Side-chain changes in a nanobody modelled against a DUF4402 protein

The target is a DUF4402 domain-containing protein from a marine sediment metagenome.

Target sequence: MSDKRELGERPSFPVASTAFAQLSFPNGATGATLIDTATLNINGVIEQIEIEISTFTDGAKTMTINIASAQNANLFNEGSLADATTHLKQALSFKNSADADFNPALVDGALTLTGTISGDPGASGGTVDVTIFYR

Starting nanobody, numbered sequentially along the chain: QVQLVETGGGLVQAGGSLRLSCAASGNIFSIFIMGWFRQAPGKQRELVAAILDTGYPIYADSVKGRFTISRDNTKGSVYLQMNSLKPEDTAVYYCAATLERVHTHYFDYWGRGTQVTVSS

The predicted pose of the binder on its target:
């Protein structure tokens, strides 16, 4: 049994926090199968958003993903996200321009995640997995 | 319980405008999404526009840039401003609402519908 210590204080490794939701777009159901929503609870600053969109069977689809709080309807809003793709979006802490994927925001509470698909999900339907990384 | 009443439908010339209104009554402060659907004869009912209680709007591709949805949460009202109307916009327009915040594929409350007819 050994106790390995380096010179100086042993580093602590902060645990990255994540919040996850899956949106579902089932086939041909009556009503509005083009929209799904979920609630995410976050206490911290959003640093990265990962959006994984499944393959939809009857032609390529695009997705619009919005994340809103009670105070800001557009914390994150991106359209034309291709299906069968994982999209990685990062906060750009050094930019104040339209070049950022999104601006970091302090969030304490519930966020509404909204997905909108460009057309009929097809016979198998599909999903969107959204993971938010924050601290 | 929520009840929905649409107003503002009618006959209009192509290129013209109409404004639809929908008033909710009952449990209006619990309404999460309000929206407009339309159904033309022989076609499936389709989403036109929806708006979340946060004010985030959603539009079908066929109406983007021409239609604007807005919402007054304190009155429980939703509005659809329809500009640059085309004959293919002719349909019965239905106001719809859901209180569900998860799996919002289905709207639970529907109005009776209002006819919009666009003549060439």
């Amino acid at each position: 049994m050994s106790d390995k210590r380096e010179l100086g204080e042993r580093p602590s490794f902060p645990v990255a926090s994540t919040a996850f939701a899956q949106l579902s777009f089932p086939n041909g159901a009556t009503g509005a199968t083009l929209i799904d929503t979920a609630t995410l609870n976050i206490n911290g600053v959003i640093e990265q958003i990962e959006i994984e969109i499944s393959t939809f069977t009857d032609g390529a689809k695009t997705m619009t993903i919005n994340i809103a709080s009670a105070q800001n309807a557009n914390l994150f809003n991106e359209g034309s996200l291709a299906d069968a793709t994982t999209h990685l979006k990062q906060a750009l802490s050094f930019k104040n321009s339209a070049d950022a994927d999104f601006n970091p925001a302090l969030v304490d509470g519930a966020l509404t995640l909204t997905g909108t698909i460009s057309g009929d999900p097809g016979a198998s339907g599909g999903t969107v997995d959204v993971t938010i990384f924050y601290r | 319980q929520v009840q929905l009443v649409e107003t503002g439908g009618g006959l209009v010339q192509a290129g013209g405008s109409l404004r639809l209104s929908c008033a909710a009554s009952g449990n209006i402060f619990s309404i999460f999404i309000m929206g407009w659907f339309r159904q033309a004869p022989g076609k499936q009912r389709e989403l036109v526009a929806a708006i979340l209680d946060t004010g985030y709007p959603i539009y079908a591709d066929s109406v983007k840039g021409r239609f604007t949805i807005s919402r007054d949460n304190t009155k429980g009202s939703v509005y659809l401003q329809m500009n640059s109307l085309k004959p293919e916009d002719t349909a019965v327009y239905y106001c719809a609402a859901t209180l569900e915040r998860v799996h919002t594929h289905y709207f639970d409350y529907w109005g009776r519908g209002t006819q919009v007819t666009v003549s060439s």

All structures here are computed, and every effect on binding is a prediction drawn from them, not a measurement.

The first mutant carries R101→I in the binder's CDR3, where the arginine only grazes target T37, A38 and T39. It ranks worse than the starting design and is set aside. The model cannot place it reliably, and the arginine's light contacts do not explain the loss.

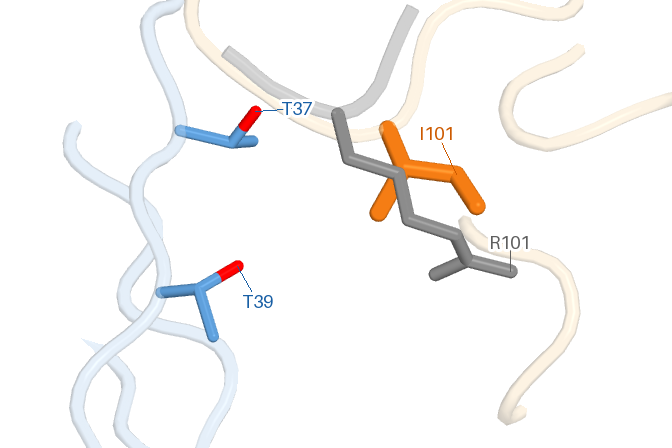
R101→I near target T37 and T39, with the old side chain gray, the new one orange and target residues blue. In every panel, a dashed line is a polar contact in that particular model; only those that persist from model to model count as bonds in the text.

Y56→L and F107→N come together. In CDR2, Y56 rests on target N66 and T114 and hydrogen-bonds to N77, while F107 in CDR3 covers target A32. Computed binding goes down sharply, and no dependable pose emerges. Removing two aromatic rings probably strips away useful packing, though the cost cannot be divided between them.

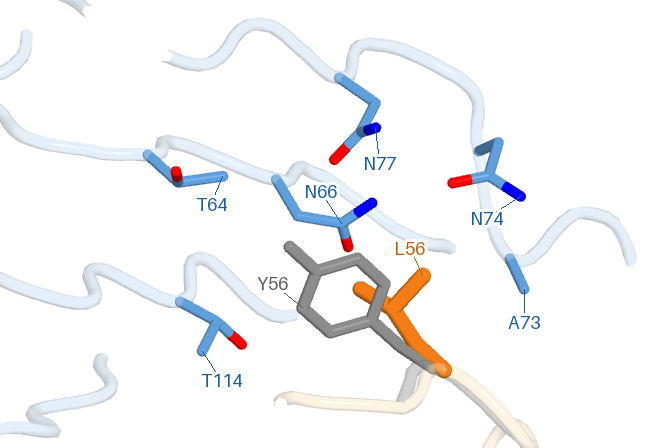
Y56→L, overlaid on the earlier pose, near target N66, N77 and T114.

The next mutant combines I58→W, at a CDR2 residue lying against target I35 and T116, with H103→Y, at a CDR3 residue brushing target D36 and T37. It underperforms badly in silico and has no convincing placement. Tryptophan may be too bulky for the isoleucine's space, but the tyrosine could also contribute.

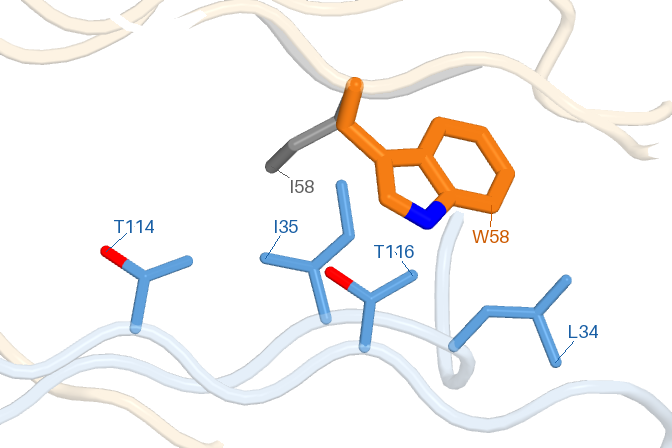
I58→W, overlaid on the earlier pose, near target I35 and T116.

F32→L changes a CDR1 ring that sits against target T37 and T112, and Y56→H replaces the tyrosine that meets target N66, N77 and T114. This mutant is expected to be a much weaker binder. Its pose is uncertain, perhaps because the smaller side chains cover less of the target's strands.

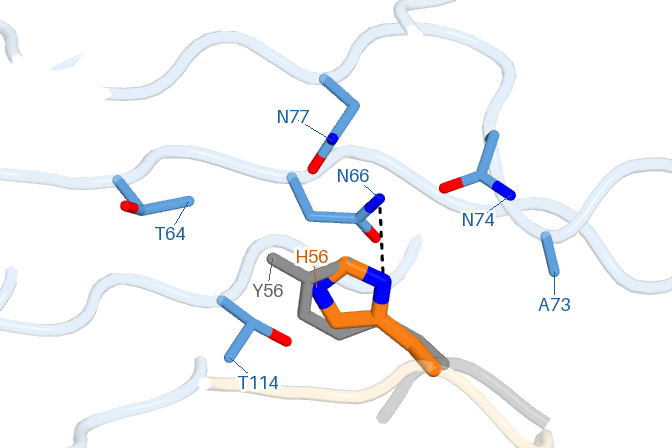
Y56→H beside target N66, N77 and T114.

In CDR3, V102→D is paired with H105→G. The valine scarcely reaches target T37, whereas the histidine hydrogen-bonds to the backbone of target S24 and I35 and leans on P26 and D36. The mutant ranks far better and becomes the best design so far. D102 hydrogen-bonds to both the backbone and the side chain of target T39, while G105 only skims the surface. Binder H103 gains a backbone-to-backbone hydrogen bond with target T37, as binder T104 loses its bond to that backbone. Aspartate supplies acceptors that valine lacks, and glycine may let the loop settle along the target strand, but neither mutation is tested alone.

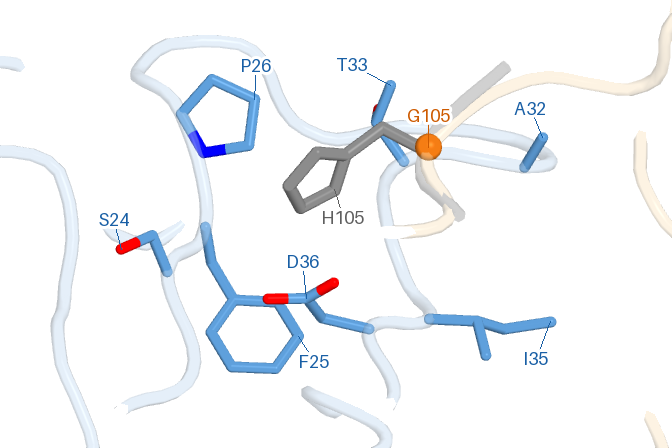
H105→G among target S24, P26, I35 and D36.

On this background, T54→N alters a CDR2 threonine resting on target A68, and Y106→E a CDR3 tyrosine in faint contact with target A32. The pair is predicted to be beneficial and is carried forward. N54 lightly touches target A68, A73 and T112, and E106 remains at the fringe of target A32. These sparse contacts do not account for the gain.

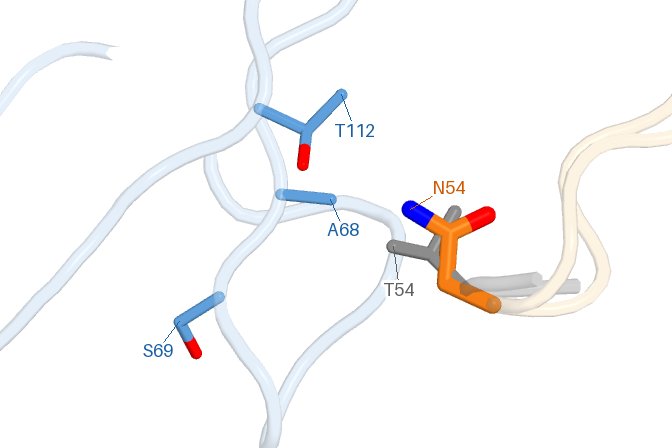
T54→N near target A68, S69 and T112.

H103→R and G105→Y change residues that at this stage make only glancing contacts, the histidine with target D36 and T37 and the glycine with target A32, T33 and I35. The mutant ranks far worse than the best design so far. R103 remains peripheral, while Y105 presses against target I35, D36 and T37 and hydrogen-bonds to T37. Binder R101 and T104, however, lose their own hydrogen bonds to that threonine, which suggests that the new contacts come at the expense of the loop's fit.

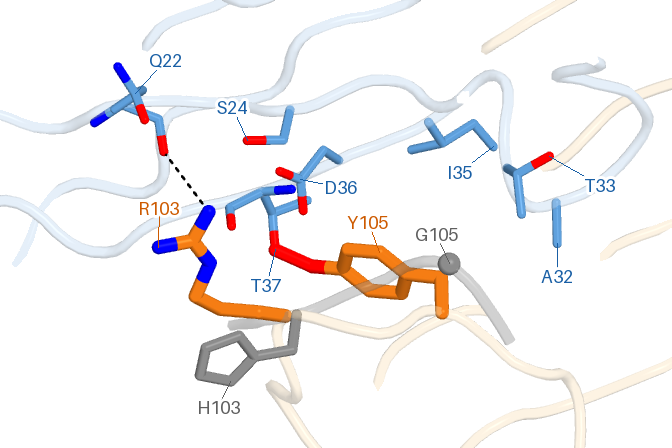
G105→Y and H103→R beside target S24, I35, D36 and T37.

R101→P replaces an arginine whose backbone now hydrogen-bonds to target T37, and G105→H restores histidine where glycine skims target A32, T33 and I35. Computed binding goes down. Proline keeps the backbone bond, and H105 again bonds to the backbone of target S24 and I35. Recovering those bonds is therefore not enough. Proline's rigidity or the loss of glycine's flexibility may strain the loop.

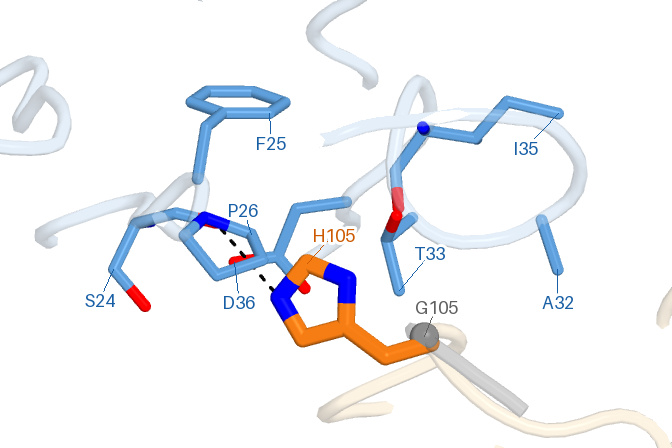
G105→H among target S24, T33, I35 and D36.

F32→N, made alone, puts a small amide in place of the ring lying on target T37 and T112. It is predicted to be strongly deleterious, and the binder finds no reliable pose. Threonines offer methyl groups as well as hydroxyls, so this patch probably suits a broad nonpolar face that asparagine cannot supply.

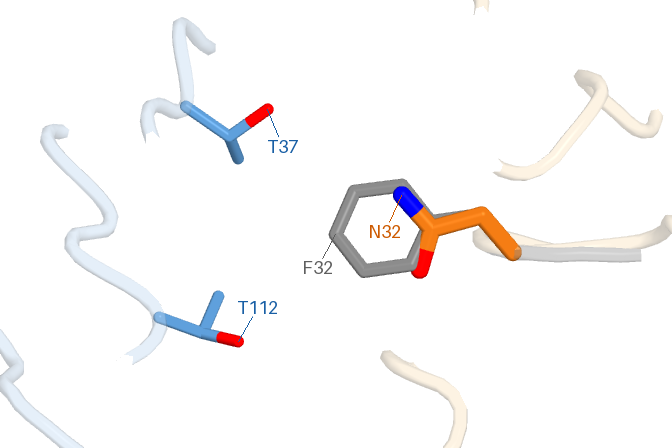
F32→N, overlaid on the earlier pose, near target T37 and T112.

F107→W enlarges the ring that covers A32, a helical residue of the target. The mutant outperforms the best design so far in silico and takes its place. W107 covers the same alanine, and binder E106 now settles against target T33. Binder T104 gains a hydrogen bond to the backbone of target I35 and trades its bond to target T37 for packing. The larger ring may help by adjusting how the neighbouring loop sits.

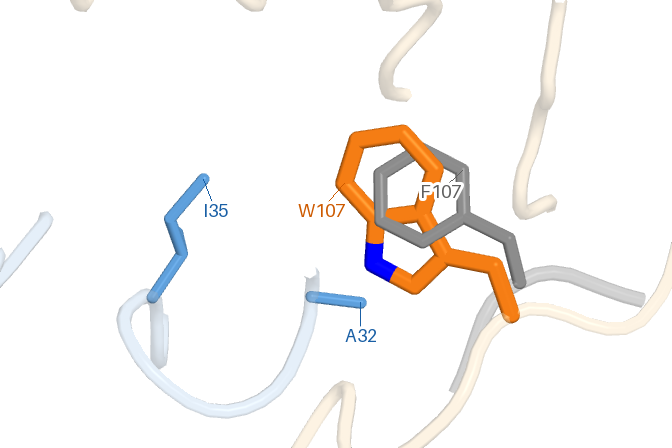
F107→W beside target A32 and I35.

Two leucines enter through F32→L and I58→L, where the phenylalanine contacts target T37 and T112 and the isoleucine contacts target I35 and T116. A far weaker binder is expected, and the model gives no trustworthy complex. Both sites stay hydrophobic, so size or shape probably matters at one or both.

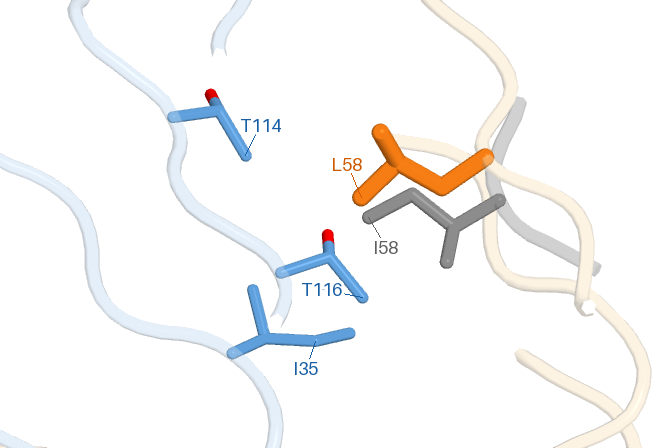
I58→L near target I35, T114 and T116.

F32→L is then made by itself, again removing the ring from target T37 and T112. It ranks far worse, with no settled pose. This mutation is thus sufficient for a large predicted loss, which leaves the separate effects of its earlier partners unknown. Since both leucine and asparagine fare poorly, the site appears to favor a large, flat ring over hydrophobicity alone.

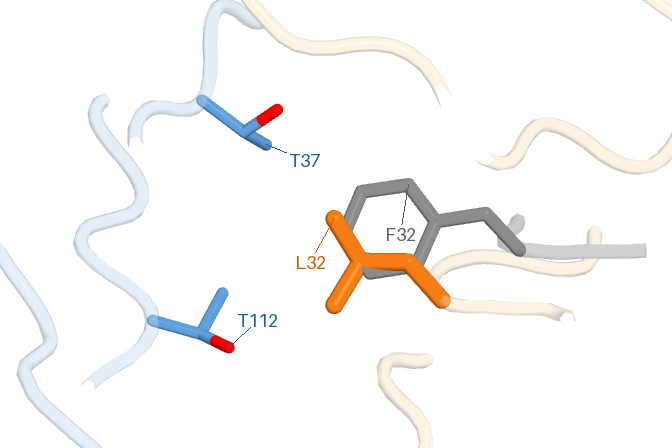
F32→L beside target T37 and T112.

I58→G removes the side chain lying against target I35 and T116, while R101→Q changes a residue bonded through its backbone to target T37. Computed binding falls steeply, and the binder's position is unresolved. Glycine would plausibly leave a gap in the packing, although the glutamine may share the blame.

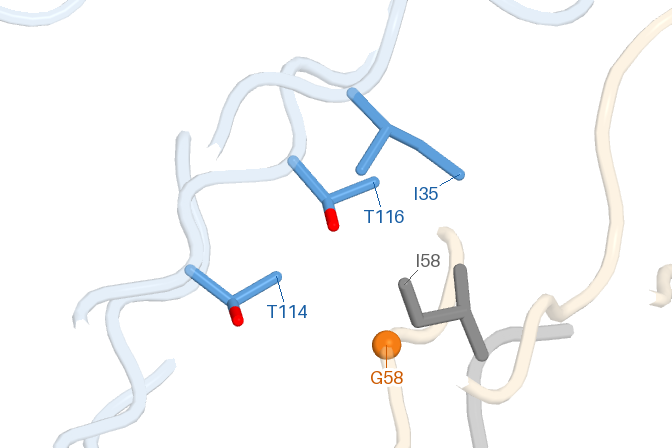
I58→G near target I35, T114 and T116.

Another mutant joins T104→R with E106→N. T104 hydrogen-bonds to the backbone of target I35, uses its own backbone to bond to target D36, and nestles against target T37, while E106 rests on target T33. The combination is predicted to be highly deleterious. R104 forms a salt bridge with target D36, but the threonine's hydrogen bonds are gone, binder H103 loses its backbone bond to D36, and N106 makes no lasting contact. A new charge pair apparently cannot compensate for a closely fitted loop.

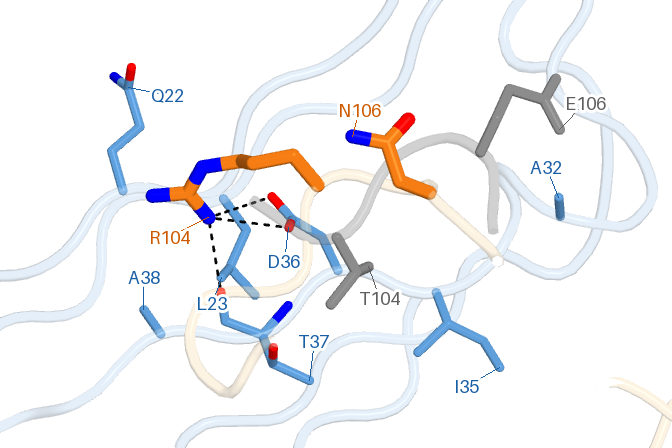
T104→R and E106→N near target A32, I35, D36 and T37.

Y56→F and D102→Y replace the tyrosine that hydrogen-bonds to target N77 and the aspartate that bonds to the backbone of target T39. The mutant underperforms by a wide margin in silico and cannot be placed with confidence. Phenylalanine keeps the ring but lacks the hydroxyl, and tyrosine is much larger than aspartate, so the loss of either polar contact could be responsible.

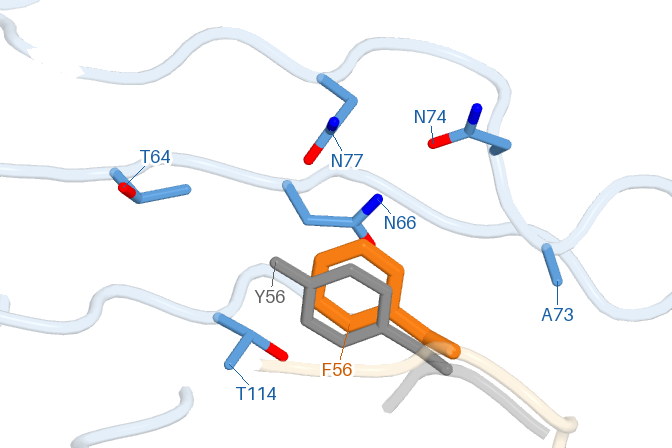
Y56→F beside target N66, N77 and T114.

N54→Y introduces a ring where asparagine just reaches target A68, A73 and T112. The mutant ranks far worse. Yet Y54 packs against all three and hydrogen-bonds to target N66, and binder L52 gains contact with target T114. The contacts do not explain this result, and they show that a more extensive interface need not rank better.

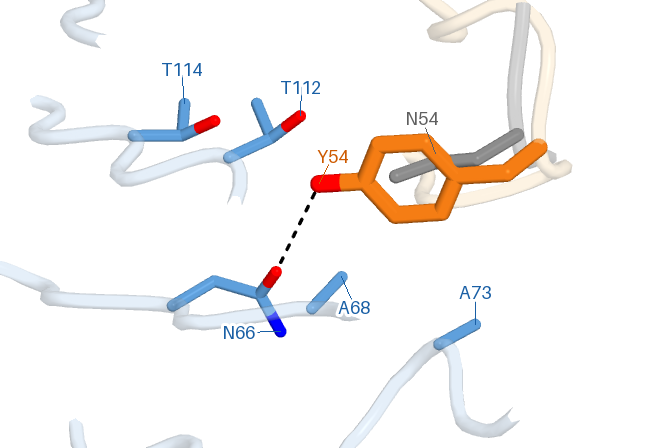
N54→Y among target N66, A68, A73 and T112.

I58→Y and H103→Y place tyrosines at two sites. The isoleucine sits against target I35 and T116, and the histidine's backbone hydrogen-bonds to target D36 and to the backbone of T37. Computed binding goes down greatly, with no credible pose. Crowding is a possible cause at either site, and neither mutation is isolated.

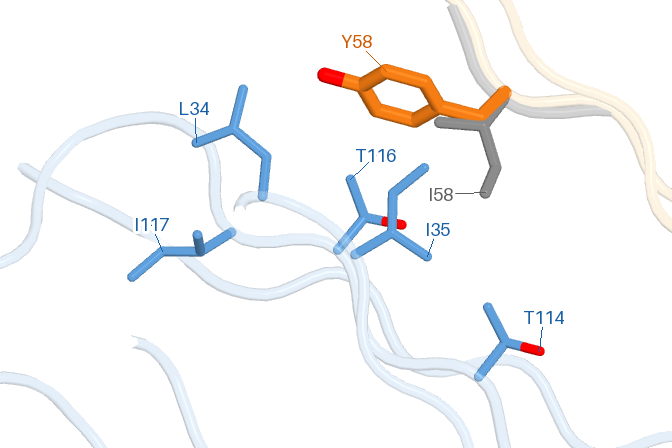
I58→Y, overlaid on the earlier pose, near target I35 and T116.

The best design overall carries T54→N, V102→D, H105→G, Y106→E and F107→W. It ranks far better than the starting nanobody, and its interface is modelled with confidence.

Final sequence: QVQLVETGGGLVQAGGSLRLSCAASGNIFSIFIMGWFRQAPGKQRELVAAILDNGYPIYADSVKGRFTISRDNTKGSVYLQMNSLKPEDTAVYYCAATLERDHTGEWDYWGRGTQVTVSS

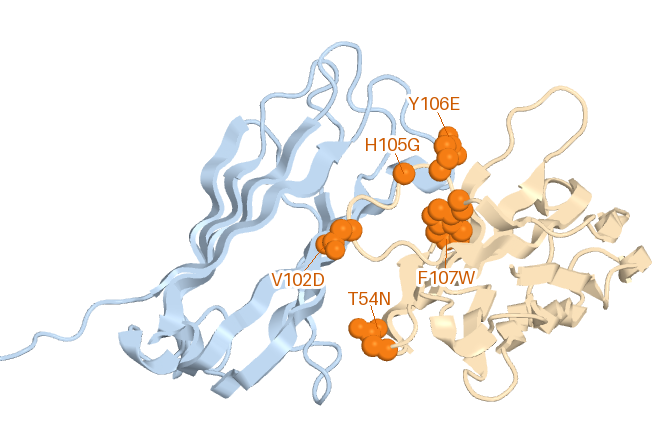
The final complex, with the target pale blue, the binder pale orange and side chains that differ from the start as orange spheres.

The predictions favor a binder whose CDR3 residues 101 to 104 lie along the target strand from I35 to T39, held largely by hydrogen bonds involving backbone atoms. The preferred loop keeps R101, H103 and the compact T104, and combines aspartate at 102 with glycine at 105. Beside it, tryptophan at 107 is favored over phenylalanine against target A32. Binder E106 meets target T33, and the untested framework residues F37 and L47 together cover target G31, A32 and I35.

Elsewhere on the binder, the clearest preference is for the aromatic F32 against target T37 and T112. The predictions also favor keeping Y56, with its ring and its hydrogen bond to target N77, and the branched I58 against target I35 and T116, although both are changed only in double mutants. Position 54 does better with a small polar residue than with tyrosine. The changes to avoid are shrinking the ring at 32, adding bulk at 54, and introducing large CDR3 side chains that win contacts of their own while the loop loses its hydrogen bonds to the target strand.